The target was a tetratricopeptide repeat protein from Streptomyces goshikiensis.

Target sequence: MGLVTRWFVTWLWAAALLEGVLTDRLRVLGPEHPHTLATRLDVARWLTNAGEYGRATAELYALLPEQIDALGADHPSVEATRAALSRASTQNSAAPTPTDD

Starting binder sequence: MSKREEAVLFSALLYFAKDLNADSYELGNIAMEALKEKSGDEDATYKDVIKAFKKRVKEKVKDEKKRELFYKVADLAKKAAKEELKELEAQ

The predicted pose of the binder on its target:
Amino acid sequence: MGLVTRWFVTWLWAAALLEGVLTDRLRVLGPEHPHTLATRLDVARWLTNAGEYGRATAELYALLPEQIDALGADHPSVEATRAALSRASTQNSAAPTPTDD
Amino acid sequence: MSKREEAVLFSALLYFAKDLNADSYELGNIAMEALKEKSGDEDATYKDVIKAFKKRVKEKVKDEKKRELFYKVADLAKKAAKEELKELEAQ
Repeated sequence: MGLVTRWFVTWLWAAALLEGVLTDRLRVLGPEHPHTLATRLDVARWLTNAGEYGRATAELYALLPEQIDALGADHPSVEATRAALSRASTQNSAAPTPTDD
Repeated sequence: MSKREEAVLFSALLYFAKDLNADSYELGNIAMEALKEKSGDEDATYKDVIKAFKKRVKEKVKDEKKRELFYKVADLAKKAAKEELKELEAQ
């Protein structure tokens, strides 16, 4: 419980850090820029680590069609997003795993 | 080191981890530790964080091939972070 809680806080901190740079990249690079899209994927991946499965799933569902439109369906980032979406939605159906130690 | 600098560097590390097909979760956790180590030190720079990251990789990652991959990610991320921070400051 305590060690898992400490890592959840750290993973939420990481996601928040990435959300900050996402704001900058949206302003400077625009919503379709590959770096902006990659940042959105990373935000969702760290939300999944933190147990925020619903938020991560929602973000990935929104991201996927935008990536396809901007980069093309065969772009490696699209496959990475599909994998992240599968992982987040699978975790969303299971409770977070507490540690006994 | 500013929150913006931390965010840009962390994001660059994750970007190049994916680009080079490194385990971005394992790499990202080590990167977070290195960033937290230098957090609150106003004199610390992204170069100091990269040094801390590489030291932690040497200590924690036993596979030599994986260590070399993480070092390459770090070098690319350092260069990219420098360029992005310049662009953000120009805005």

All structures and binding effects described here came from computation, and none was measured.

The first mutant of the binder carried p.Arg4His and was predicted to bind far worse than the starting design. Arg4, in helix 1, had formed a salt bridge with target Asp24, despite lying near the positive charge of target Arg27. Histidine is shorter and mostly neutral, so it probably could not maintain that bridge, although the mutant could not be placed reliably on the target.

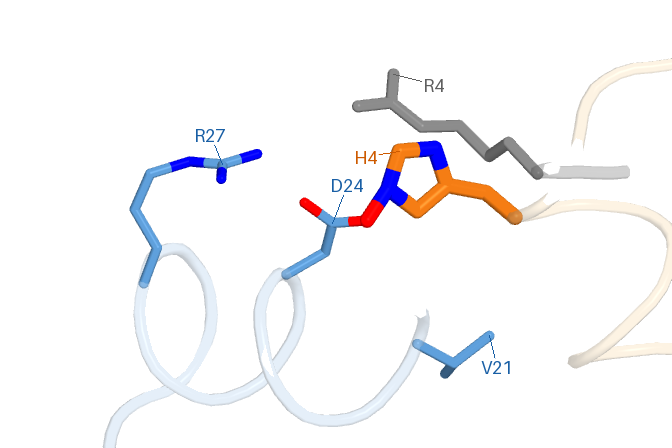
The p.Arg4His site, with the old side chain in gray, the new one in orange, and target Val21, Asp24 and Arg27 in blue. Here and below, any dashes link polar atoms that lie close in one sampled model; only those that persist from model to model count as bonds in the text.

With p.Arg4Ser at the same position, predicted binding was also far worse. No dependable complex emerged, but serine has neither the charge nor the reach of arginine. The two substitutions suggested that pairing with target Asp24 outweighed any repulsion from target Arg27.

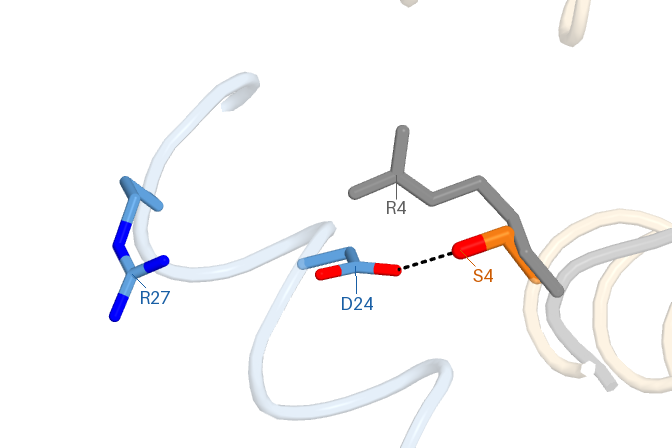
The p.Arg4Ser mutation beside target Asp24 and Arg27.

In helix 2, p.Lys36Gly gave a mutant that was predicted to bind better, and it became the best design so far. Lys36 had hydrogen-bonded to target Thr10 and rested against target Trp13, whereas glycine only grazed Trp13. Binder Met32 also changed partners, gaining target Leu17 and losing target Trp11 and Trp46. Removing the lysine may have let the helix settle differently, but the contacts alone did not explain the gain.

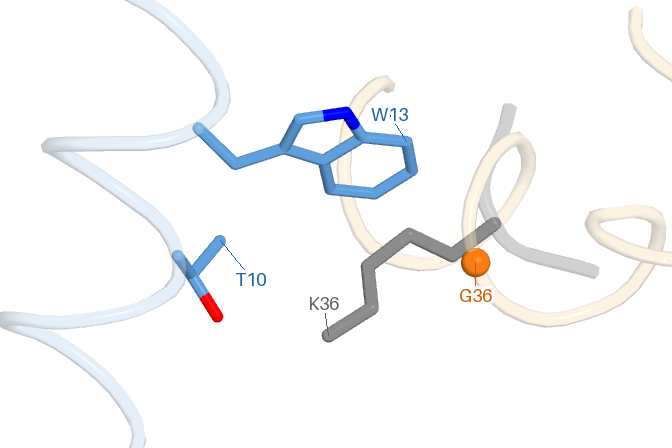
The p.Lys36Gly mutation with target Thr10 and Trp13.

Built on that design, the p.Leu14His mutant was predicted to bind far worse. Leu14, in helix 1, had lain against target Leu18, Asp42 and Trp46. A polar ring probably suited this largely hydrophobic spot poorly, though the modelled complex was too uncertain to show what histidine did there.

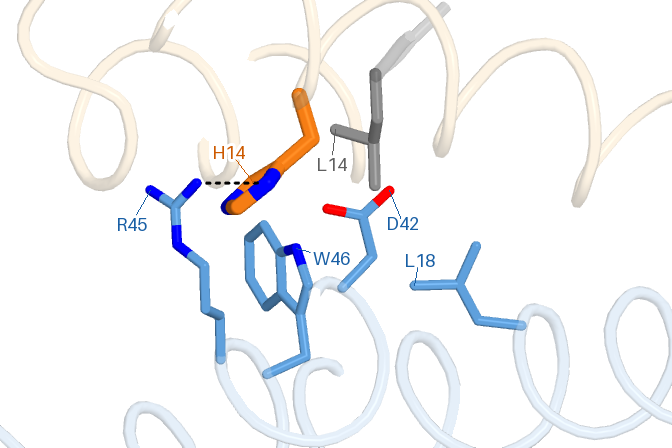
The p.Leu14His mutation among target Leu18, Asp42, Arg45 and Trp46.

At the binder's C-terminus, p.Gln91Asn led to better predicted binding and joined Gly36 in the best design so far. Gln91 had leaned on target Val28, while Asn91 instead made a backbone hydrogen bond with target Arg27. Binder Leu88 now reached Val28, so the shorter amide may have allowed a new polar contact while that hydrophobic side chain stayed covered.

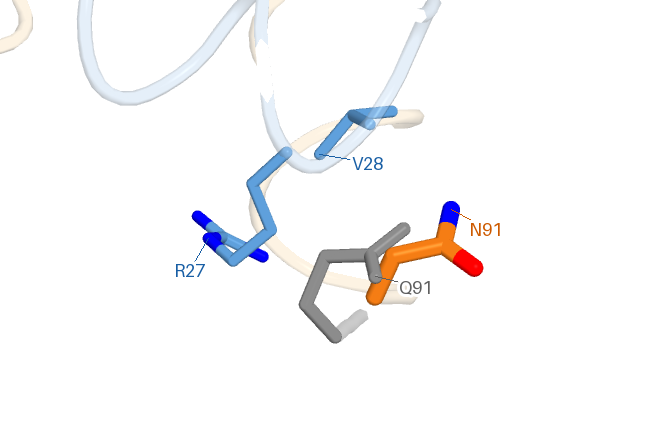
The p.Gln91Asn mutation near target Arg27 and Val28.

The next mutant combined p.Leu14Asn and p.Tyr15Leu in helix 1 and was predicted to bind worse than the best design so far. Asn14 stayed against target Asp42 and hydrogen-bonded to target Trp46, but lost the contact with target Leu18. Tyr15 had covered target His35 and Ala38, whereas Leu15 only skimmed them and Asp42. Binder Leu88 also came away from target Val28. The new hydrogen bond apparently did not repay the lost packing, though the cost could not be divided between the mutations.

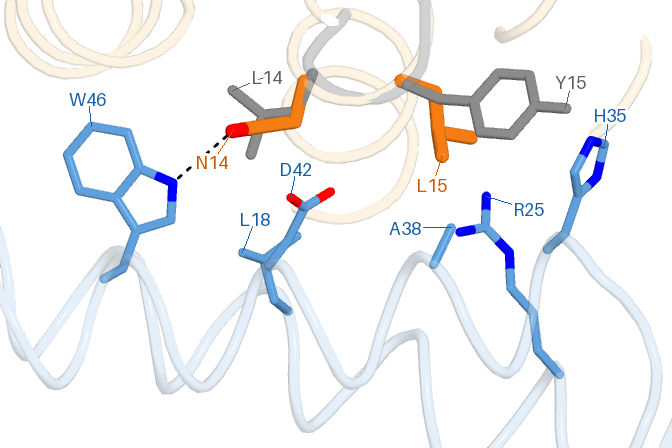
The p.Leu14Asn and p.Tyr15Leu mutations with target Leu18, Arg25, His35, Ala38, Asp42 and Trp46.

Pairing p.Ser24Ala with p.Asn29Ser in helix 2 made predicted binding far worse. Ser24 had hydrogen-bonded to target Arg45, and Asn29 had hydrogen-bonded to target Trp11 while touching target Trp7 and Trp46. Alanine lacks a hydroxyl group, and serine reaches less far than asparagine. Either change could have removed an anchor, and there was no trustworthy arrangement of the chains to inspect.

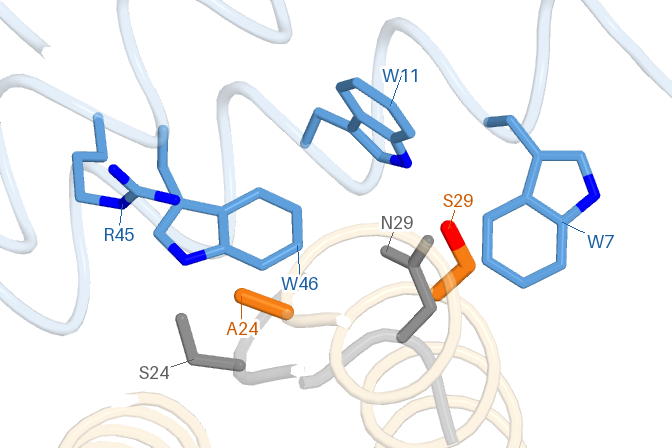
The p.Ser24Ala and p.Asn29Ser mutations with target Trp7, Trp11, Arg45 and Trp46.

The p.Leu14Ile mutant was predicted to bind worse. Isoleucine retained the contacts with target Asp42 and Trp46 but missed target Leu18, and binder Asn29 lost its contact with Trp46. Isoleucine matches leucine in size and is similarly hydrophobic, but it branches closer to the backbone, so the result pointed to a need for a particular shape.

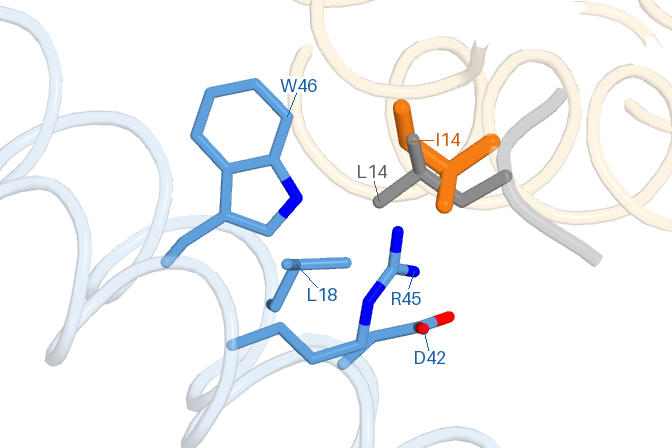
The p.Leu14Ile mutation among target Leu18, Asp42, Arg45 and Trp46.

For p.Leu14Trp, the prediction was far worse binding. Tryptophan also met target Asp42 and Trp46 without engaging target Leu18. In helix 2, binder Ser24 and Tyr25 lost their hydrogen bonds to target Arg45, and Tyr25 no longer lay against it. The bulky indole may have shifted the binder enough to disturb a neighboring part of the interface.

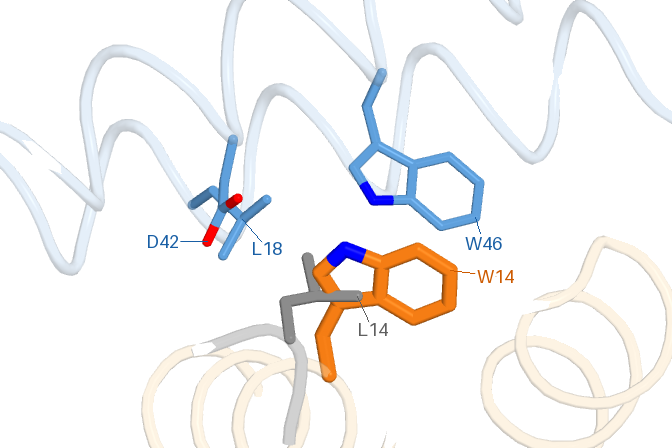
The p.Leu14Trp mutation beside target Leu18, Asp42 and Trp46.

A mutant with p.Glu87Phe and p.Leu88Ala, both in helix 4, was predicted to bind far worse. Glu87 had made no consistent contact with the target, while Leu88 had rested on target Asp24 and Val28. Alanine may have left that patch uncovered, or exchanging a charged residue for an aromatic one may have been costly. The mutant's position on the target was uncertain, and neither explanation was isolated.

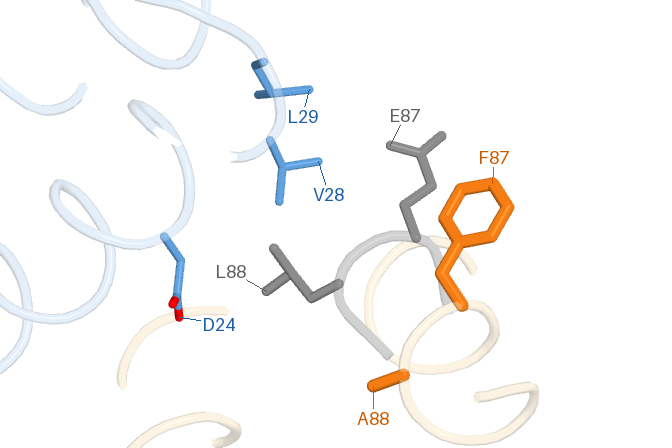
The p.Glu87Phe and p.Leu88Ala mutant overlaid on the earlier design's pose, with target Asp24, Val28 and Leu29.

Back in helix 1, p.Leu14Phe gave far worse predicted binding. No reliable complex showed whether phenylalanine kept any of leucine's contacts with target Leu18, Asp42 and Trp46. Taken with histidine and tryptophan, it suggested that this site accommodated flat, rigid rings poorly, even hydrophobic ones.

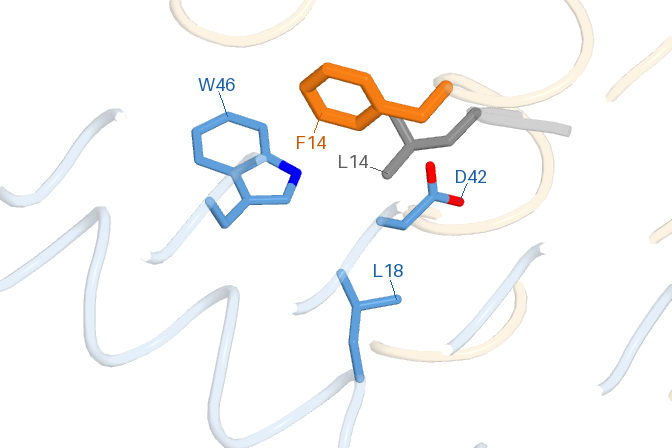
The p.Leu14Phe mutation beside target Leu18, Asp42 and Trp46.

When p.Phe10Tyr and p.Leu35Met were introduced together, the mutant was predicted to bind far worse. Phe10, in helix 1, had nestled against target Ala14, Leu18 and Trp46, while Leu35, in helix 2, had only brushed target Trp13. Burying a tyrosine hydroxyl among nonpolar groups was a plausible cost, but the modelled complex was unreliable and a contribution from methionine could not be excluded.

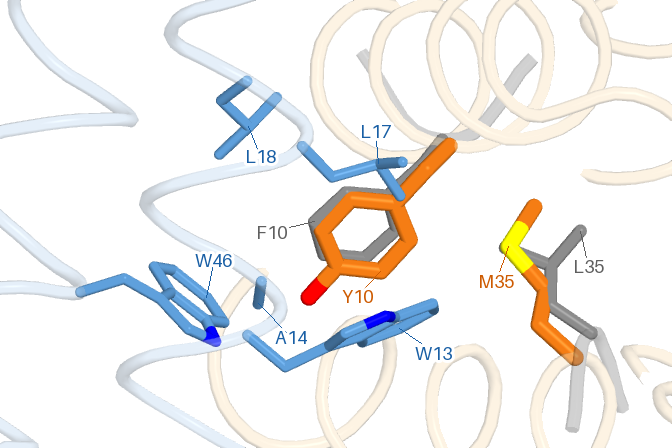
The p.Phe10Tyr and p.Leu35Met mutations with target Trp13, Ala14, Leu17, Leu18 and Trp46.

Predicted binding was far worse after p.Ala7Val. Ala7, in helix 1, had sat against target Leu17. Valine is larger and less favorable in a helix, so it may have crowded a close approach between the chains. This remained an inference, because the mutant had no well-defined placement.

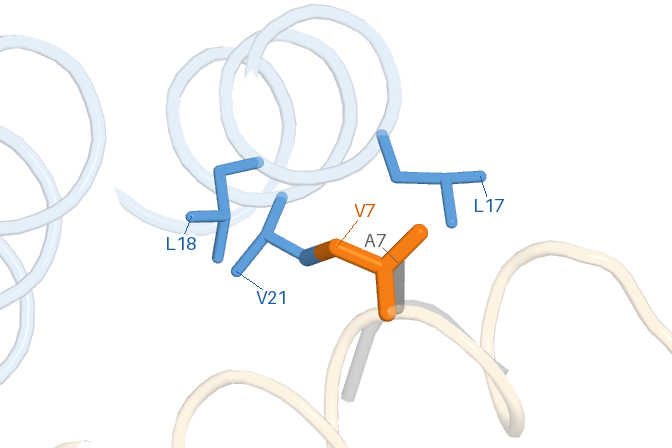
The p.Ala7Val mutation near target Leu17, Leu18 and Val21.

The combination of p.Gly28Ala and p.Leu88Ala was predicted to bind far worse. Gly28, in helix 2, had been just within reach of target Trp46, where an added methyl group might not fit. Shortening Leu88 probably sacrificed packing against target Asp24 and Val28, though no dependable structure confirmed it. Both mutants containing Ala88 had fared badly, but each also carried another mutation.

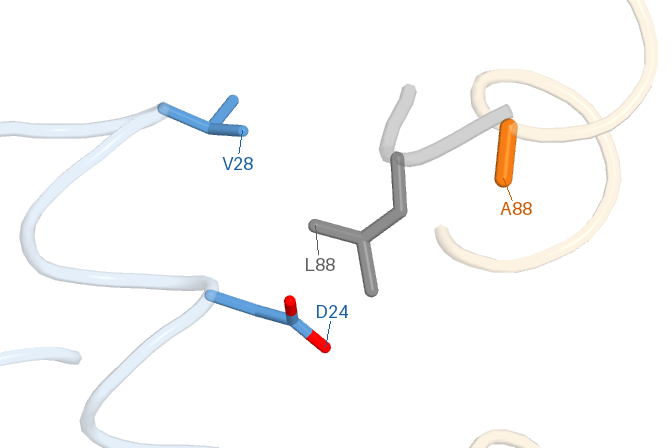
The p.Leu88Ala site, with the mutant overlaid on the earlier design's pose beside target Asp24 and Val28.

Another mutant joined p.Arg4His to p.Glu33Thr, and its predicted binding was far worse. Arg4 had supplied the salt bridge to target Asp24, and Glu33, in helix 2, had lain against target Trp7. The new contacts could not be established. Because His4 alone had been very damaging in the starting design, it could have accounted for this result, leaving the effect of Thr33 unknown.

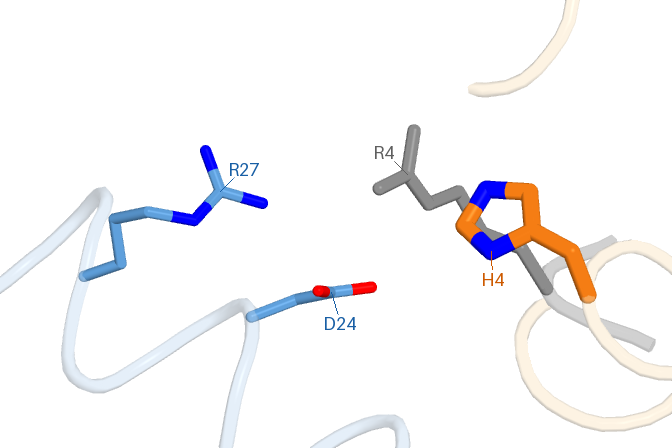
The p.Arg4His site with target Asp24 and Arg27.

Together, p.Ala7Gln and p.Leu88Val produced a mutant expected to bind far worse. Glutamine put a long polar side chain where alanine had met target Leu17, and valine shortened the residue that had reached target Asp24 and Val28. Crowding at position 7 would agree with the earlier valine result there, but the uncertain complex and the paired mutations left the cause open.

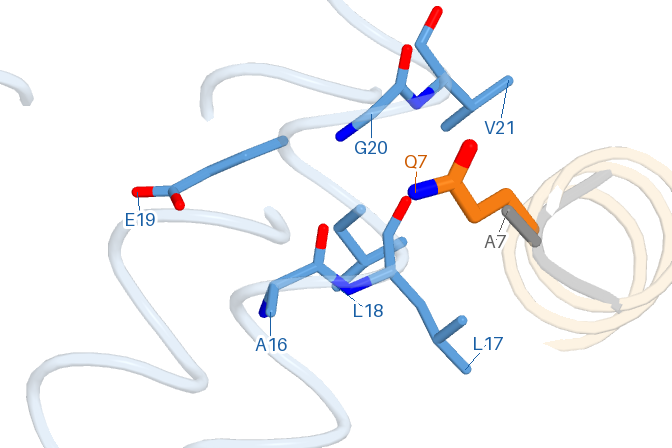
The p.Ala7Gln site, with the mutant overlaid on the earlier design's pose beside target Ala16, Leu17, Leu18, Glu19, Gly20 and Val21.

The mutant carrying p.Ser39Ala and p.Leu88Phe was predicted to bind better, and both mutations entered the best design so far. Phe88 preserved leucine's contacts with target Asp24 and Val28 and extended to target Val21 and Arg25. In a binder loop, Ser39 had lacked any lasting contact, and Ala39 made only glancing contact with target Trp13. Broader coverage of the target helix by the aromatic ring seemed the likelier explanation, although neither mutation was tested alone.

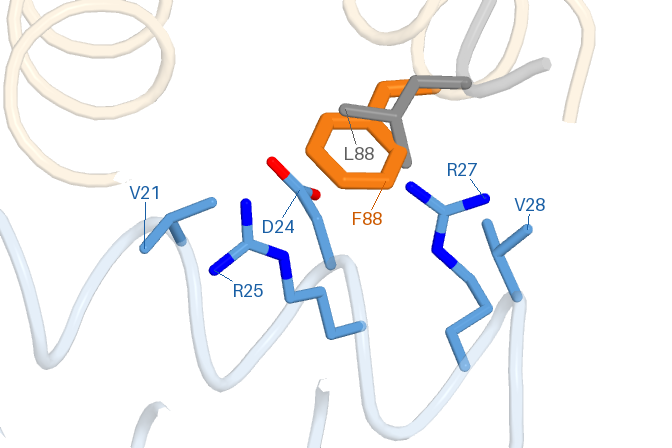
The p.Leu88Phe mutation with target Val21, Asp24, Arg25, Arg27 and Val28.

In helix 2, p.Tyr25Glu left predicted binding about the same and was not kept. Tyr25 had hydrogen-bonded to target Arg45 and Arg87 and rested against target Arg45 and Asn49. Glutamate replaced these contacts with a salt bridge to Arg45, while binder Ser24 lost its hydrogen bond to that arginine. The charge pairing appeared roughly to balance what was given up.

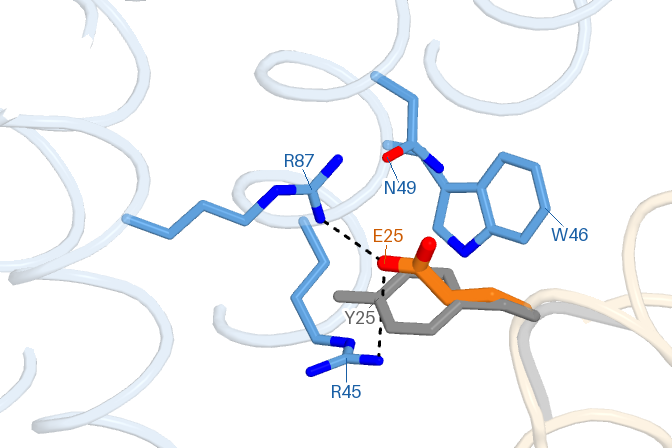
The p.Tyr25Glu mutation near target Arg45, Trp46, Asn49 and Arg87.

With p.Lys18Pro and p.Phe88Leu, the design was predicted to bind worse. Lys18, in helix 1, had formed a salt bridge with target Asp42 near the positive charge of target Arg45, whereas proline, which tends to disrupt helices, made no persistent contact. Leu88 held target Asp24 and Val28 but gave up Val21 and Arg25. Elsewhere, binder Tyr15 gained target Ala38, binder Leu20 gained target Arg45 and Ala80, and binder Met32 lost target Trp13 and Leu17. The losses apparently outweighed the gains, and either mutation could have contributed.

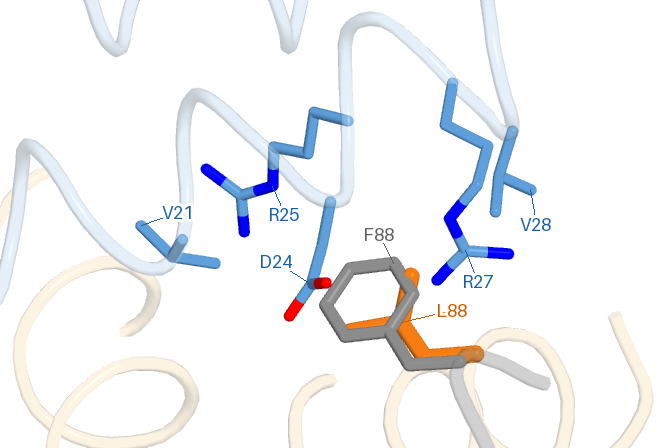
The p.Phe88Leu mutation with target Val21, Asp24, Arg25, Arg27 and Val28.

The best design overall carried p.Lys36Gly, p.Ser39Ala, p.Leu88Phe and p.Gln91Asn. It was predicted to bind far better than the starting design, and its interface was modelled with confidence.

Final binder sequence: MSKREEAVLFSALLYFAKDLNADSYELGNIAMEALGEKAGDEDATYKDVIKAFKKRVKEKVKDEKKRELFYKVADLAKKAAKEELKEFEAN

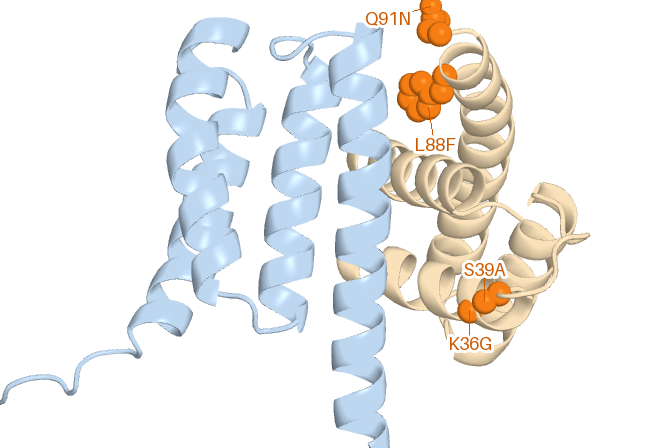
The whole final complex, with the target in pale blue, the binder in pale orange, and the side chains that differ from the start as orange spheres.

Against this target, the predictions favored a closely fitted hydrophobic face on binder helix 1. That meant a small alanine at position 7 against target Leu17, with phenylalanine at 10 and leucine at 14 against target Leu18 and Trp46. The evidence was strongest for Leu14, which outperformed every replacement tried. Around this face, they favored a long, positive side chain at position 4 for target Asp24. The best design also retained salt bridges from Lys18 to target Asp42 and from Glu84 to target Arg25, although neither was tested in isolation.

On helix 2, the predictions favored keeping Ser24 and Asn29 as hydrogen-bond partners for target Arg45 and Trp11, with binder Met32 lying across target Thr10, Trp13, Ala14 and Leu17. Position 25 accepted either tyrosine or glutamate facing target Arg45, and glycine was preferred to lysine at 36. Near the C-terminus, they favored asparagine at 91 and a broad hydrophobic ring at 88 spanning target Val21 to Val28, the latter introduced together with binder Ala39.

The predictions argued against short, uncharged residues at binder position 4, extra bulk at 7, and rings or altered branching at 14. Less directly, because the evidence came from paired mutations, they also argued against tyrosine at 10, proline at 18 and smaller side chains at 88.